A phenylalanine on a helix of guanylate kinase from Mycoplasmatota lies at the center of the site considered here, with tyrosines and a proline beside it and charged residues around the rim. An 89-residue minibinder lays its three-stranded sheet across this patch.

Target sequence: MLVLIGPSASGKTESAKIMINRYPISRVVTCTTRKKRINEIDGFDYHFVTKTKFNQLKKDGFFLETAMYNNNFYGTPKNELADDKFIILEPQGLHSFLEKSDCQIVAIFLKTKESTRIKRMKLRKDHPEDIKKRIKADREEFNLKKISGLDLVIDTNEVTLSELADKIYFSYLEILEKKKLCGKQLSLF

Starting binder: MDPEAVKARIKARIVAEGLDARMLVAVGPKRGDPRDTNLYKVTVAILRPDPATGRRKYFVAVEQIRLDGSPDDEERVVDAGIAAARRLQ

Structure prediction before any mutation:
């Protein structure tokens, strides 16, 4: 499975949309207790469940991880993890996946200059105080020296979003294939 | 259909036809839409210098095949992969 990590305005969301369109890879579908919106599709945007069902699934060990946001529960089903799936995570979430996942994890970090990220936030008209808060938080959350378990760091400053999507996907395939060959050697016994 | 077996067949034919063995192959169903389970994507890519910029980038060929349940579905996907590989050579 691909884990994509990057700070705000690193191009992670935009490159992921391009990658889904071009390649046989899709986003991990999480469970939520939030009500489905009219334009959302159950099983595609989320697995929409009741709070009662969510709590039962959690008790049964169905989720790799869970969170609460805005009085709603969110949970990652263990059975969503596969080689043709990706998820965008914060660095703390990576450690949880590395410990708990039964499938091969490939973690790719998007490195973008802080000045470039600030410029992108300004162009999308983010409020200046929100930009300042996000940059300060990102310095701590996305400190490469403090993140273990990364397989690749991609410098995004010299590539288009289209080139970035291609680089993420095919770097993922190369690393995944190498990890599977090591696993195949072990399984031949 | 097993995507890994199909991928291996495409990679083997790339080598057998004397195409570039460094080509990357991705094969799989288009996932994420529960209303459409019969659509397969076959992608071939190679990393080469861009003639416009001199920087290395992936050149990509994508084929999309709708499976109809016939016994030749796997061969149709393999043939699409080879057609994509020939376009990148």
């Amino acid at each position: 499975m691909l884990v994509l990590i990057g700070p705000s305005a690193s191009g992670k969301t935009e490159s992921a949309k391009i990658m889904i369109n071009r390649y046989p890879i899709s986003r991990v579908v999480t469970c939520t207790t939030r009500k489905k919106r009219i334009n959302e599709i159950d099983g595609f945007d989320y697995h929409f469940v009741t709070k009662t069902k969510f709590n039962q699934l959690k008790k049964d060990g169905f989720f790799l991880e869970t969170a609460m946001y805005n009085n709603n529960f969110y949970g990652t089903p263990k059975n969503e993890l596969a080689d043709d799936k990706f998820i965008i995570l914060e660095p703390q979430g990576l450690h949880s996946f590395l410990e708990k996942s039964d499938c091969q994890i490939v973690a790719i970090f998007l490195k973008t200059k802080e000045s470039t990220r600030i410029k992108r936030m300004k162009l999308r008209k983010d409020h200046p105080e929100d930009i300042k808060k996000r940059i300060k938080a990102d310095r701590e959350e996305f400190n490469l020296k403090k993140i273990s378990g990364l397989d690749l760091v991609i410098d995004t400053n010299e590539v288009t979003l289209s080139e970035l999507a291609d680089k993420i996907y095919f770097s993922y395939l190369e690393i995944l294939e190498k990890k599977k060959l090591c696993g195949k050697q072990l399984s031949l016994f | 259909m097993d995507p890994e077996a199909v991928k291996a067949r495409i990679k083997a034919r790339i080598v057998a036809e004397g195409l570039d063995a460094r080509m990357l192959v991705a094969v799989g169903p288009k996932r994420g839409d529960p209303r459409d389970t019969n659509l397969y994507k076959v992608t071939v890519a190679i990393l080469r210098p861009d003639p416009a910029t001199g920087r290395r980038k992936y050149f990509v060929a994508v084929e999309q095949i709708r499976l109809d349940g016939s016994p030749d579905d796997e061969e149709r996907v393999v043939d699409a992969g080879i057609a994509a590989a020939r376009r990148l050579q």

All structures and binding outcomes below are predictions drawn from modeled interfaces, not measurements.

That phenylalanine, the target's F170, is surrounded by the binder's L24, T43, A45, Y58 and V60. Farther out, binder K11 and R31 form salt bridges with target E177 and D84, respectively. Every mutation is in the binder, and each mutant is built on and compared with the working design, the best so far, which at first is the starting binder.

Y58K, in the third strand, is predicted to weaken binding severely. The tyrosine lies against the target's D166, K167 and F170, whereas the mutant cannot be placed on the target with confidence. Lysine gives up a broad aromatic surface and would bring a positive charge near target K167, and either could contribute.

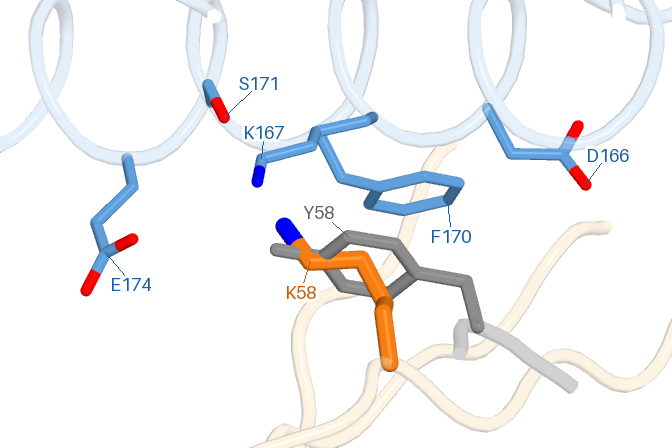
Y58K is shown with target D166, K167, F170, S171 and E174, with the old side chain in gray, the new one in orange and target residues in blue. These views use one predicted model apiece and draw its polar contacts as dashes; the description keeps to bonds found in a majority of the models.

A26T in the first strand, together with A45S in the second, is computed to be unfavorable. Binder A26 rests on target P24 and Y169, and binder A45 on target F170. The mutant has no reliable modeled position. Both mutations add a hydroxyl to a largely nonpolar contact, where burying it may be costly, but their effects cannot be separated.

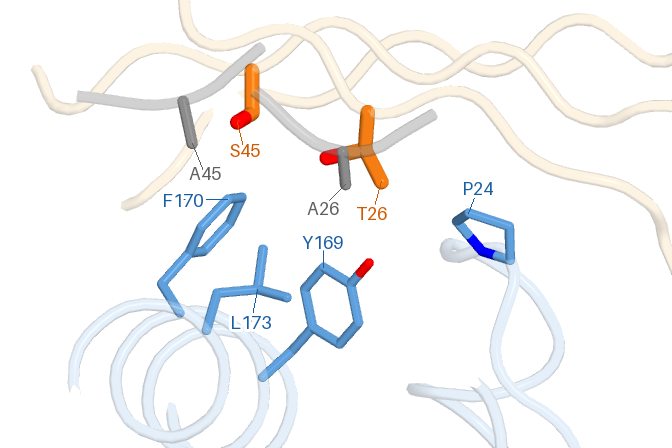
A26T and A45S appear with target P24, Y169, F170 and L173.

With A45M alone, predicted binding is greatly reduced. The alanine's methyl group meets the ring of target F170, and with methionine no dependable complex emerges. Since methionine is also nonpolar, size is the likely problem: a long side chain may hold the sheet away from the helix.

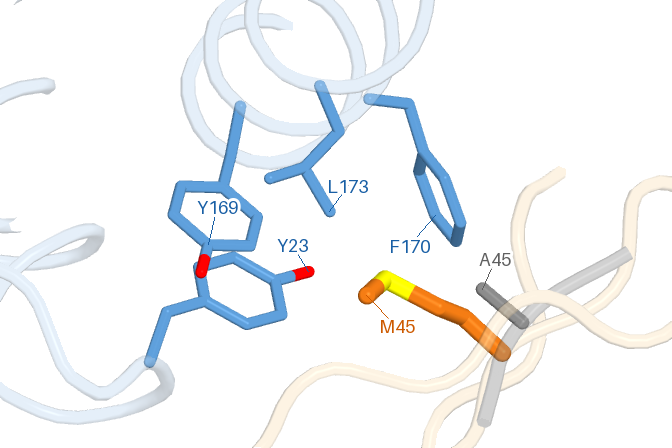
A45M is shown among target Y23, Y169, F170 and L173.

Y58I is computed to be strongly unfavorable. The binder's placement becomes uncertain, so nothing can be seen replacing the tyrosine's contacts with target D166, K167 and F170. Taken with Y58K, this suggests that the reach and flat face of the ring matter, and that a shorter, branched hydrophobe cannot stand in for it.

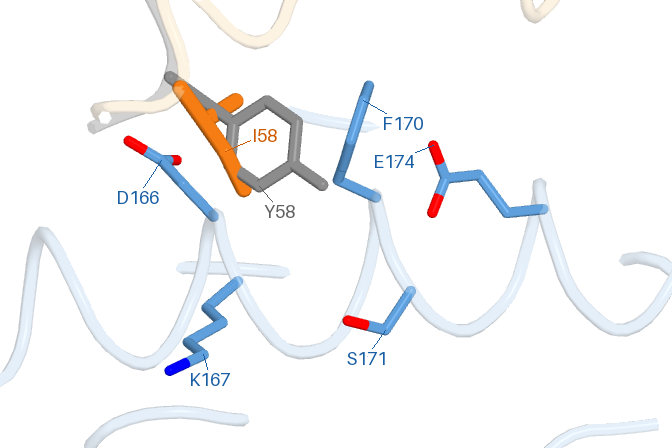
Y58I appears beside target D166, K167, F170, S171 and E174.

A26H reduces predicted binding sharply. Alanine fits against target P24 and Y169, while the histidine mutant finds no convincing arrangement on the target. A rigid, polar ring is probably too much for a space that suits a methyl group.

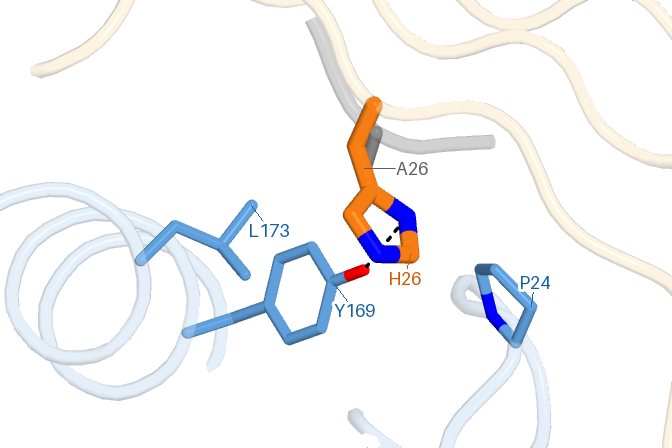
A26H is shown with target P24, Y169 and L173.

P29M, in the first strand, is predicted to weaken binding. Proline and methionine both only graze target P24, but the binder as a whole shifts. Binder V25 and A26 come onto target F170, and binder K30 gains a hydrogen bond to the backbone of target I20. In exchange, binder L24 leaves target F170, binder A26 leaves target Y169, and binder R31 loses its salt bridge with target D84. Proline restricts the backbone, so it may serve to position the residues around it.

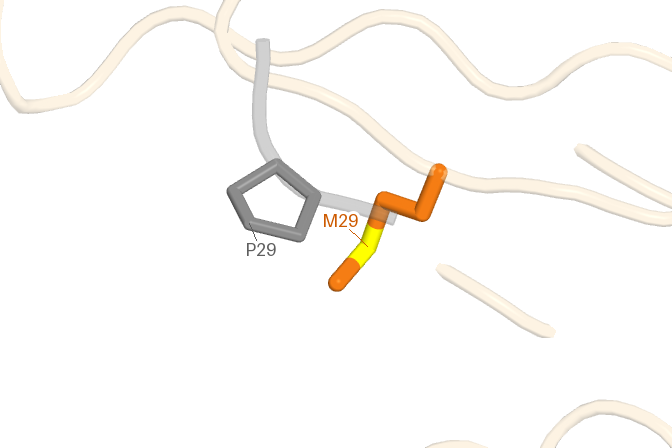
P29M is shown with the old binder laid onto the new pose, and no target residue is near enough to be drawn.

The loop mutation R35M leaves predicted binding essentially unchanged. Arginine only brushes target I41, and methionine makes no lasting contact, although the neighboring binder P34 settles against target F44. Little seems to depend on this side chain, and the mutation is not kept.

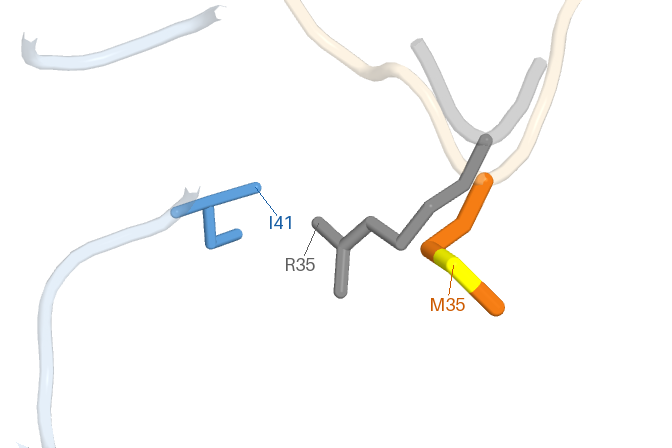
R35M appears with target I41.

With E4K, in the first helix, predicted binding stays about the same. The glutamate has no steady partner on the target, and the lysine ends up near the like charge of target K180. Any repulsion seems minor, perhaps because water screens flexible charges at the rim.

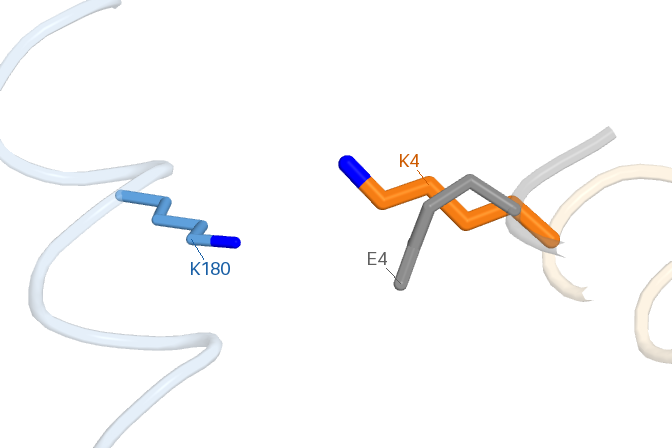
E4K is shown beside target K180.

E4W is computed to be roughly neutral. Unlike the glutamate it replaces, tryptophan leans on target K180, but an added contact need not bring a benefit, and this one may be too exposed to matter. The starting binder remains the working design.

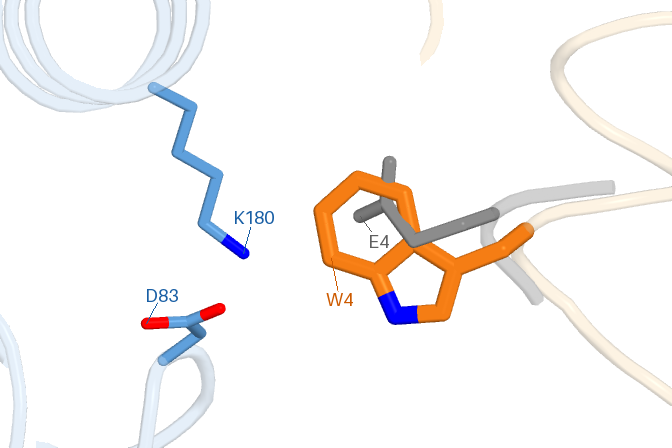
E4W appears with target D83 and K180.

R31E, a charge reversal in the loop after the first strand, reduces predicted binding. Arginine lies against target D84 and forms a salt bridge with it, whereas the mutant has no trustworthy bound position. Glutamate would set one carboxylate against another, which plausibly turns an attraction into a repulsion.

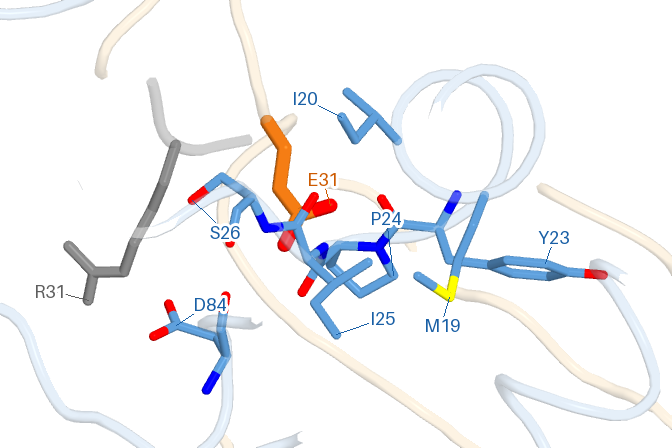
The R31E mutant is laid onto the earlier design's pose, with target residues including Y23, P24, S26 and D84.

K57L, in the third strand, is predicted to strengthen binding. Lysine makes only glancing contact with target E163, while leucine packs against it. Removing a positive charge near a glutamate may look costly, but this lysine forms no salt bridge with it. Glutamate also has nonpolar carbons below its charged tip, and leucine may cover these better. K57L enters the working design.

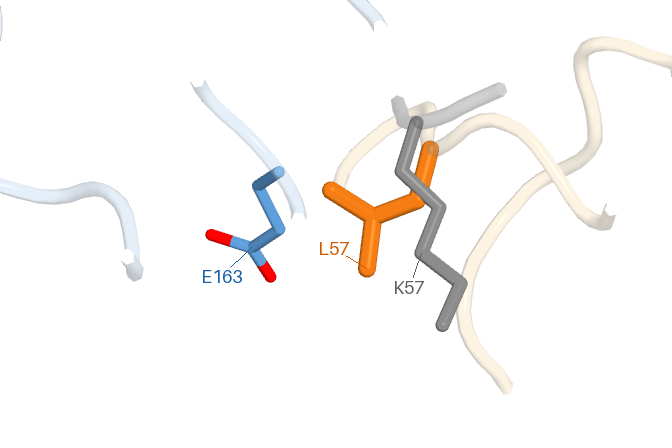
K57L is shown next to target E163.

With T43V, in the second strand, predicted binding is improved. In the current working design, threonine hydrogen-bonds to the backbone of target R22 and touches target Y23. Valine, nearly the same shape with a methyl in place of the hydroxyl, contacts both Y23 and F170 of the target. Binder K41 picks up a hydrogen bond to the target R22 backbone, and binder V60 gains contact with target F170.

A more complete nonpolar surface over the aromatic rings apparently outweighs two side effects: binder A26 loses contact with target P24, and binder E4 comes near the like charge of target D83. T43V is carried forward alongside K57L.

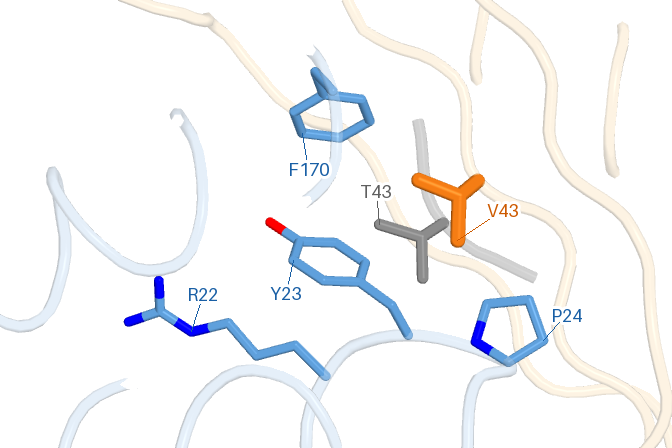
T43V appears among target R22, Y23, P24 and F170.

K7Y in the first helix, paired with R55H in the third strand, is computed to be unfavorable. In the working design, binder K7 forms a salt bridge with target E177, while binder R55 forms one with target E163 and hydrogen-bonds to the backbone of target E158. Neither replacement keeps a steady contact. Binder V43 also loses target F170, although binder A26 regains target P24 and binder E4 is no longer close to target D83. The lost charge pairs are a likely cause, but this mutant cannot divide the cost between them.

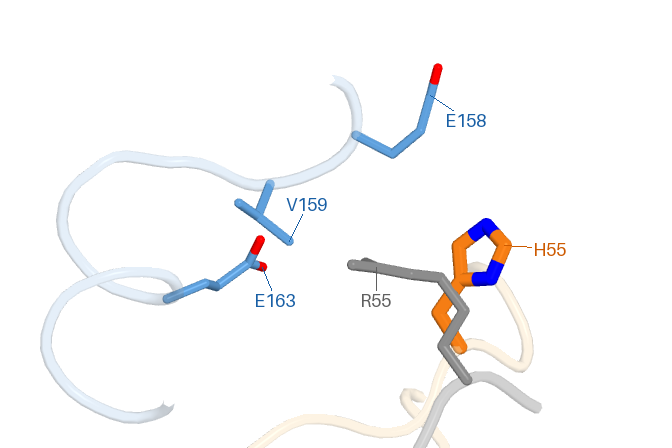
R55H is shown with target E158, V159 and E163.

R55Y by itself is predicted to weaken binding. Tyrosine keeps neither the salt bridge to target E163 nor the hydrogen bond to the target E158 backbone, and it finds no other partner. With position 55 isolated, the arginine's length and positive charge look useful, which also fits the histidine result.

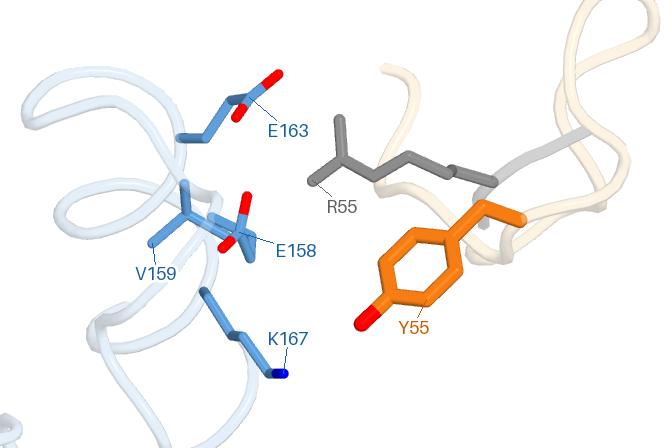
R55Y appears beside target E158, V159, E163 and K167.

Predicted binding is reduced by A26E. Alanine sits on target Y169, while glutamate lies against target L173 instead, placing a charged residue by a nonpolar side chain. Threonine, histidine and glutamate are all larger and more polar than alanine, so this position appears to prefer a small nonpolar group, though threonine is seen only in a double mutant.

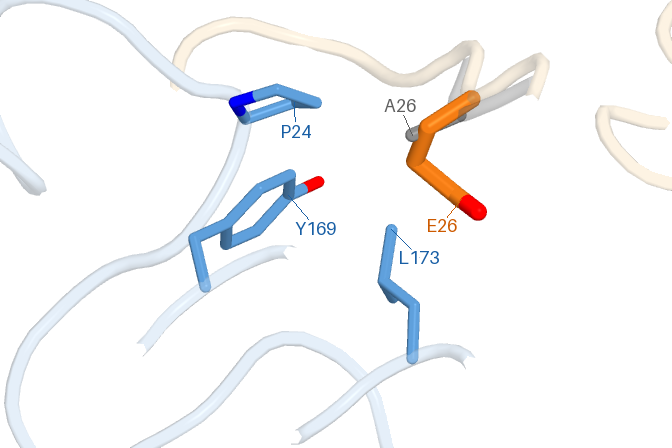
A26E is shown with target P24, Y169 and L173.

L24F in the first strand, combined with L57M in the third, is computed to be highly unfavorable. Phenylalanine touches the same target residues as the leucine it replaces, F170 and E174, while methionine retains only a light touch on target E163. Looser packing at binder position 57 would fit the earlier comparison of lysine with leucine, and the new ring may crowd the center. The contacts do not explain so large a drop, however, and neither mutation can be singled out.

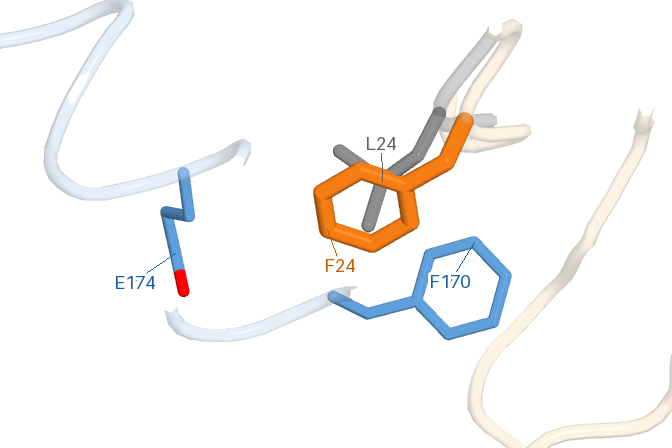
L24F appears with target F170 and E174.

K7V together with A45K is predicted to weaken binding greatly. The original residues supply a salt bridge to target E177 and a close fit against target F170, respectively, and the mutant cannot be positioned reliably. A long, charged side chain at binder position 45 would be expected to fit poorly given A45M, but the loss of binder K7 may contribute too.

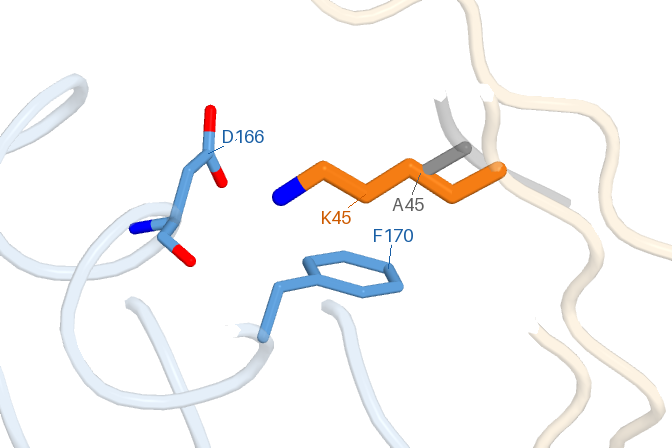
A45K is shown beside target D166 and F170.

G32S in the loop, with K41Q in the second strand, is computed to be favorable. Glycine scarcely reaches target F44, and serine has no steady contact. Lysine hydrogen-bonds to the backbone of target N21 and R22 and lies against target R22, Y23 and P24; glutamine keeps the bond to R22 and the packing on Y23 and P24.

The new contacts arise elsewhere, as binder P34 meets target F44 and binder V43 meets target P24. The loop and sheet may settle more closely, although that P34 contact also appears with R35M, without a predicted gain. Neither mutation can take the credit alone, and both join the working design.

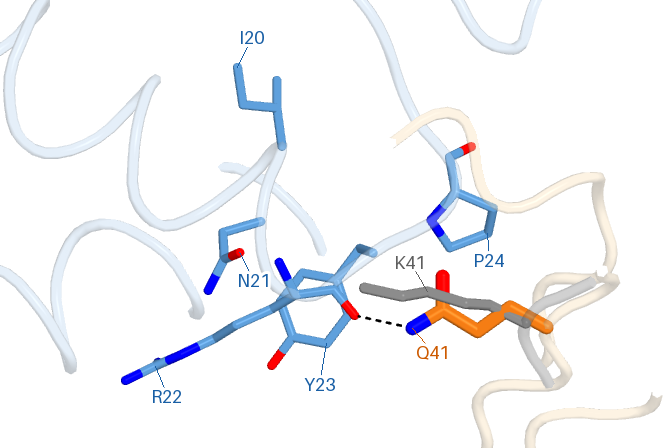
K41Q appears with target I20, N21, R22, Y23 and P24.

The best design of the series carries G32S, K41Q, T43V and K57L. Its predicted binding is greatly improved over the start, and its interface is modeled with confidence.

Final binder: MDPEAVKARIKARIVAEGLDARMLVAVGPKRSDPRDTNLYQVVVAILRPDPATGRRLYFVAVEQIRLDGSPDDEERVVDAGIAAARRLQ

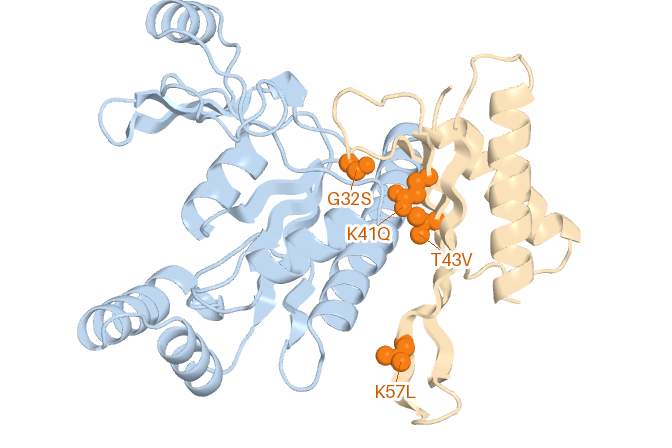
The whole final complex is shown with the target in pale blue, the binder in pale orange and the side chains that differ from the start as orange spheres.

Against this target, the predictions favor a closely fitted, mostly nonpolar sheet over F170 and its neighbors Y23, P24 and Y169. On the binder, that means the aromatic ring of Y58, a valine at position 43, and alanines at 26 and 45, where room appears scarce. Binder L24 and V60 complete this surface, though neither is varied alone. Beside it, binder Q41 hydrogen-bonds to the target's backbone, a choice supported only in combination with S32.

At the rim, the predictions favor arginines at binder positions 31 and 55, paired with target D84 and E163, and a leucine at 57 packed against that same glutamate. Binder P29 is worth keeping, probably for the shape it imposes, while positions 4 and 35 tolerate the substitutions tried. The changes to avoid are bulk or polarity at the two alanines, loss of the ring at position 58, and replacement of the arginines that meet the target's acidic residues.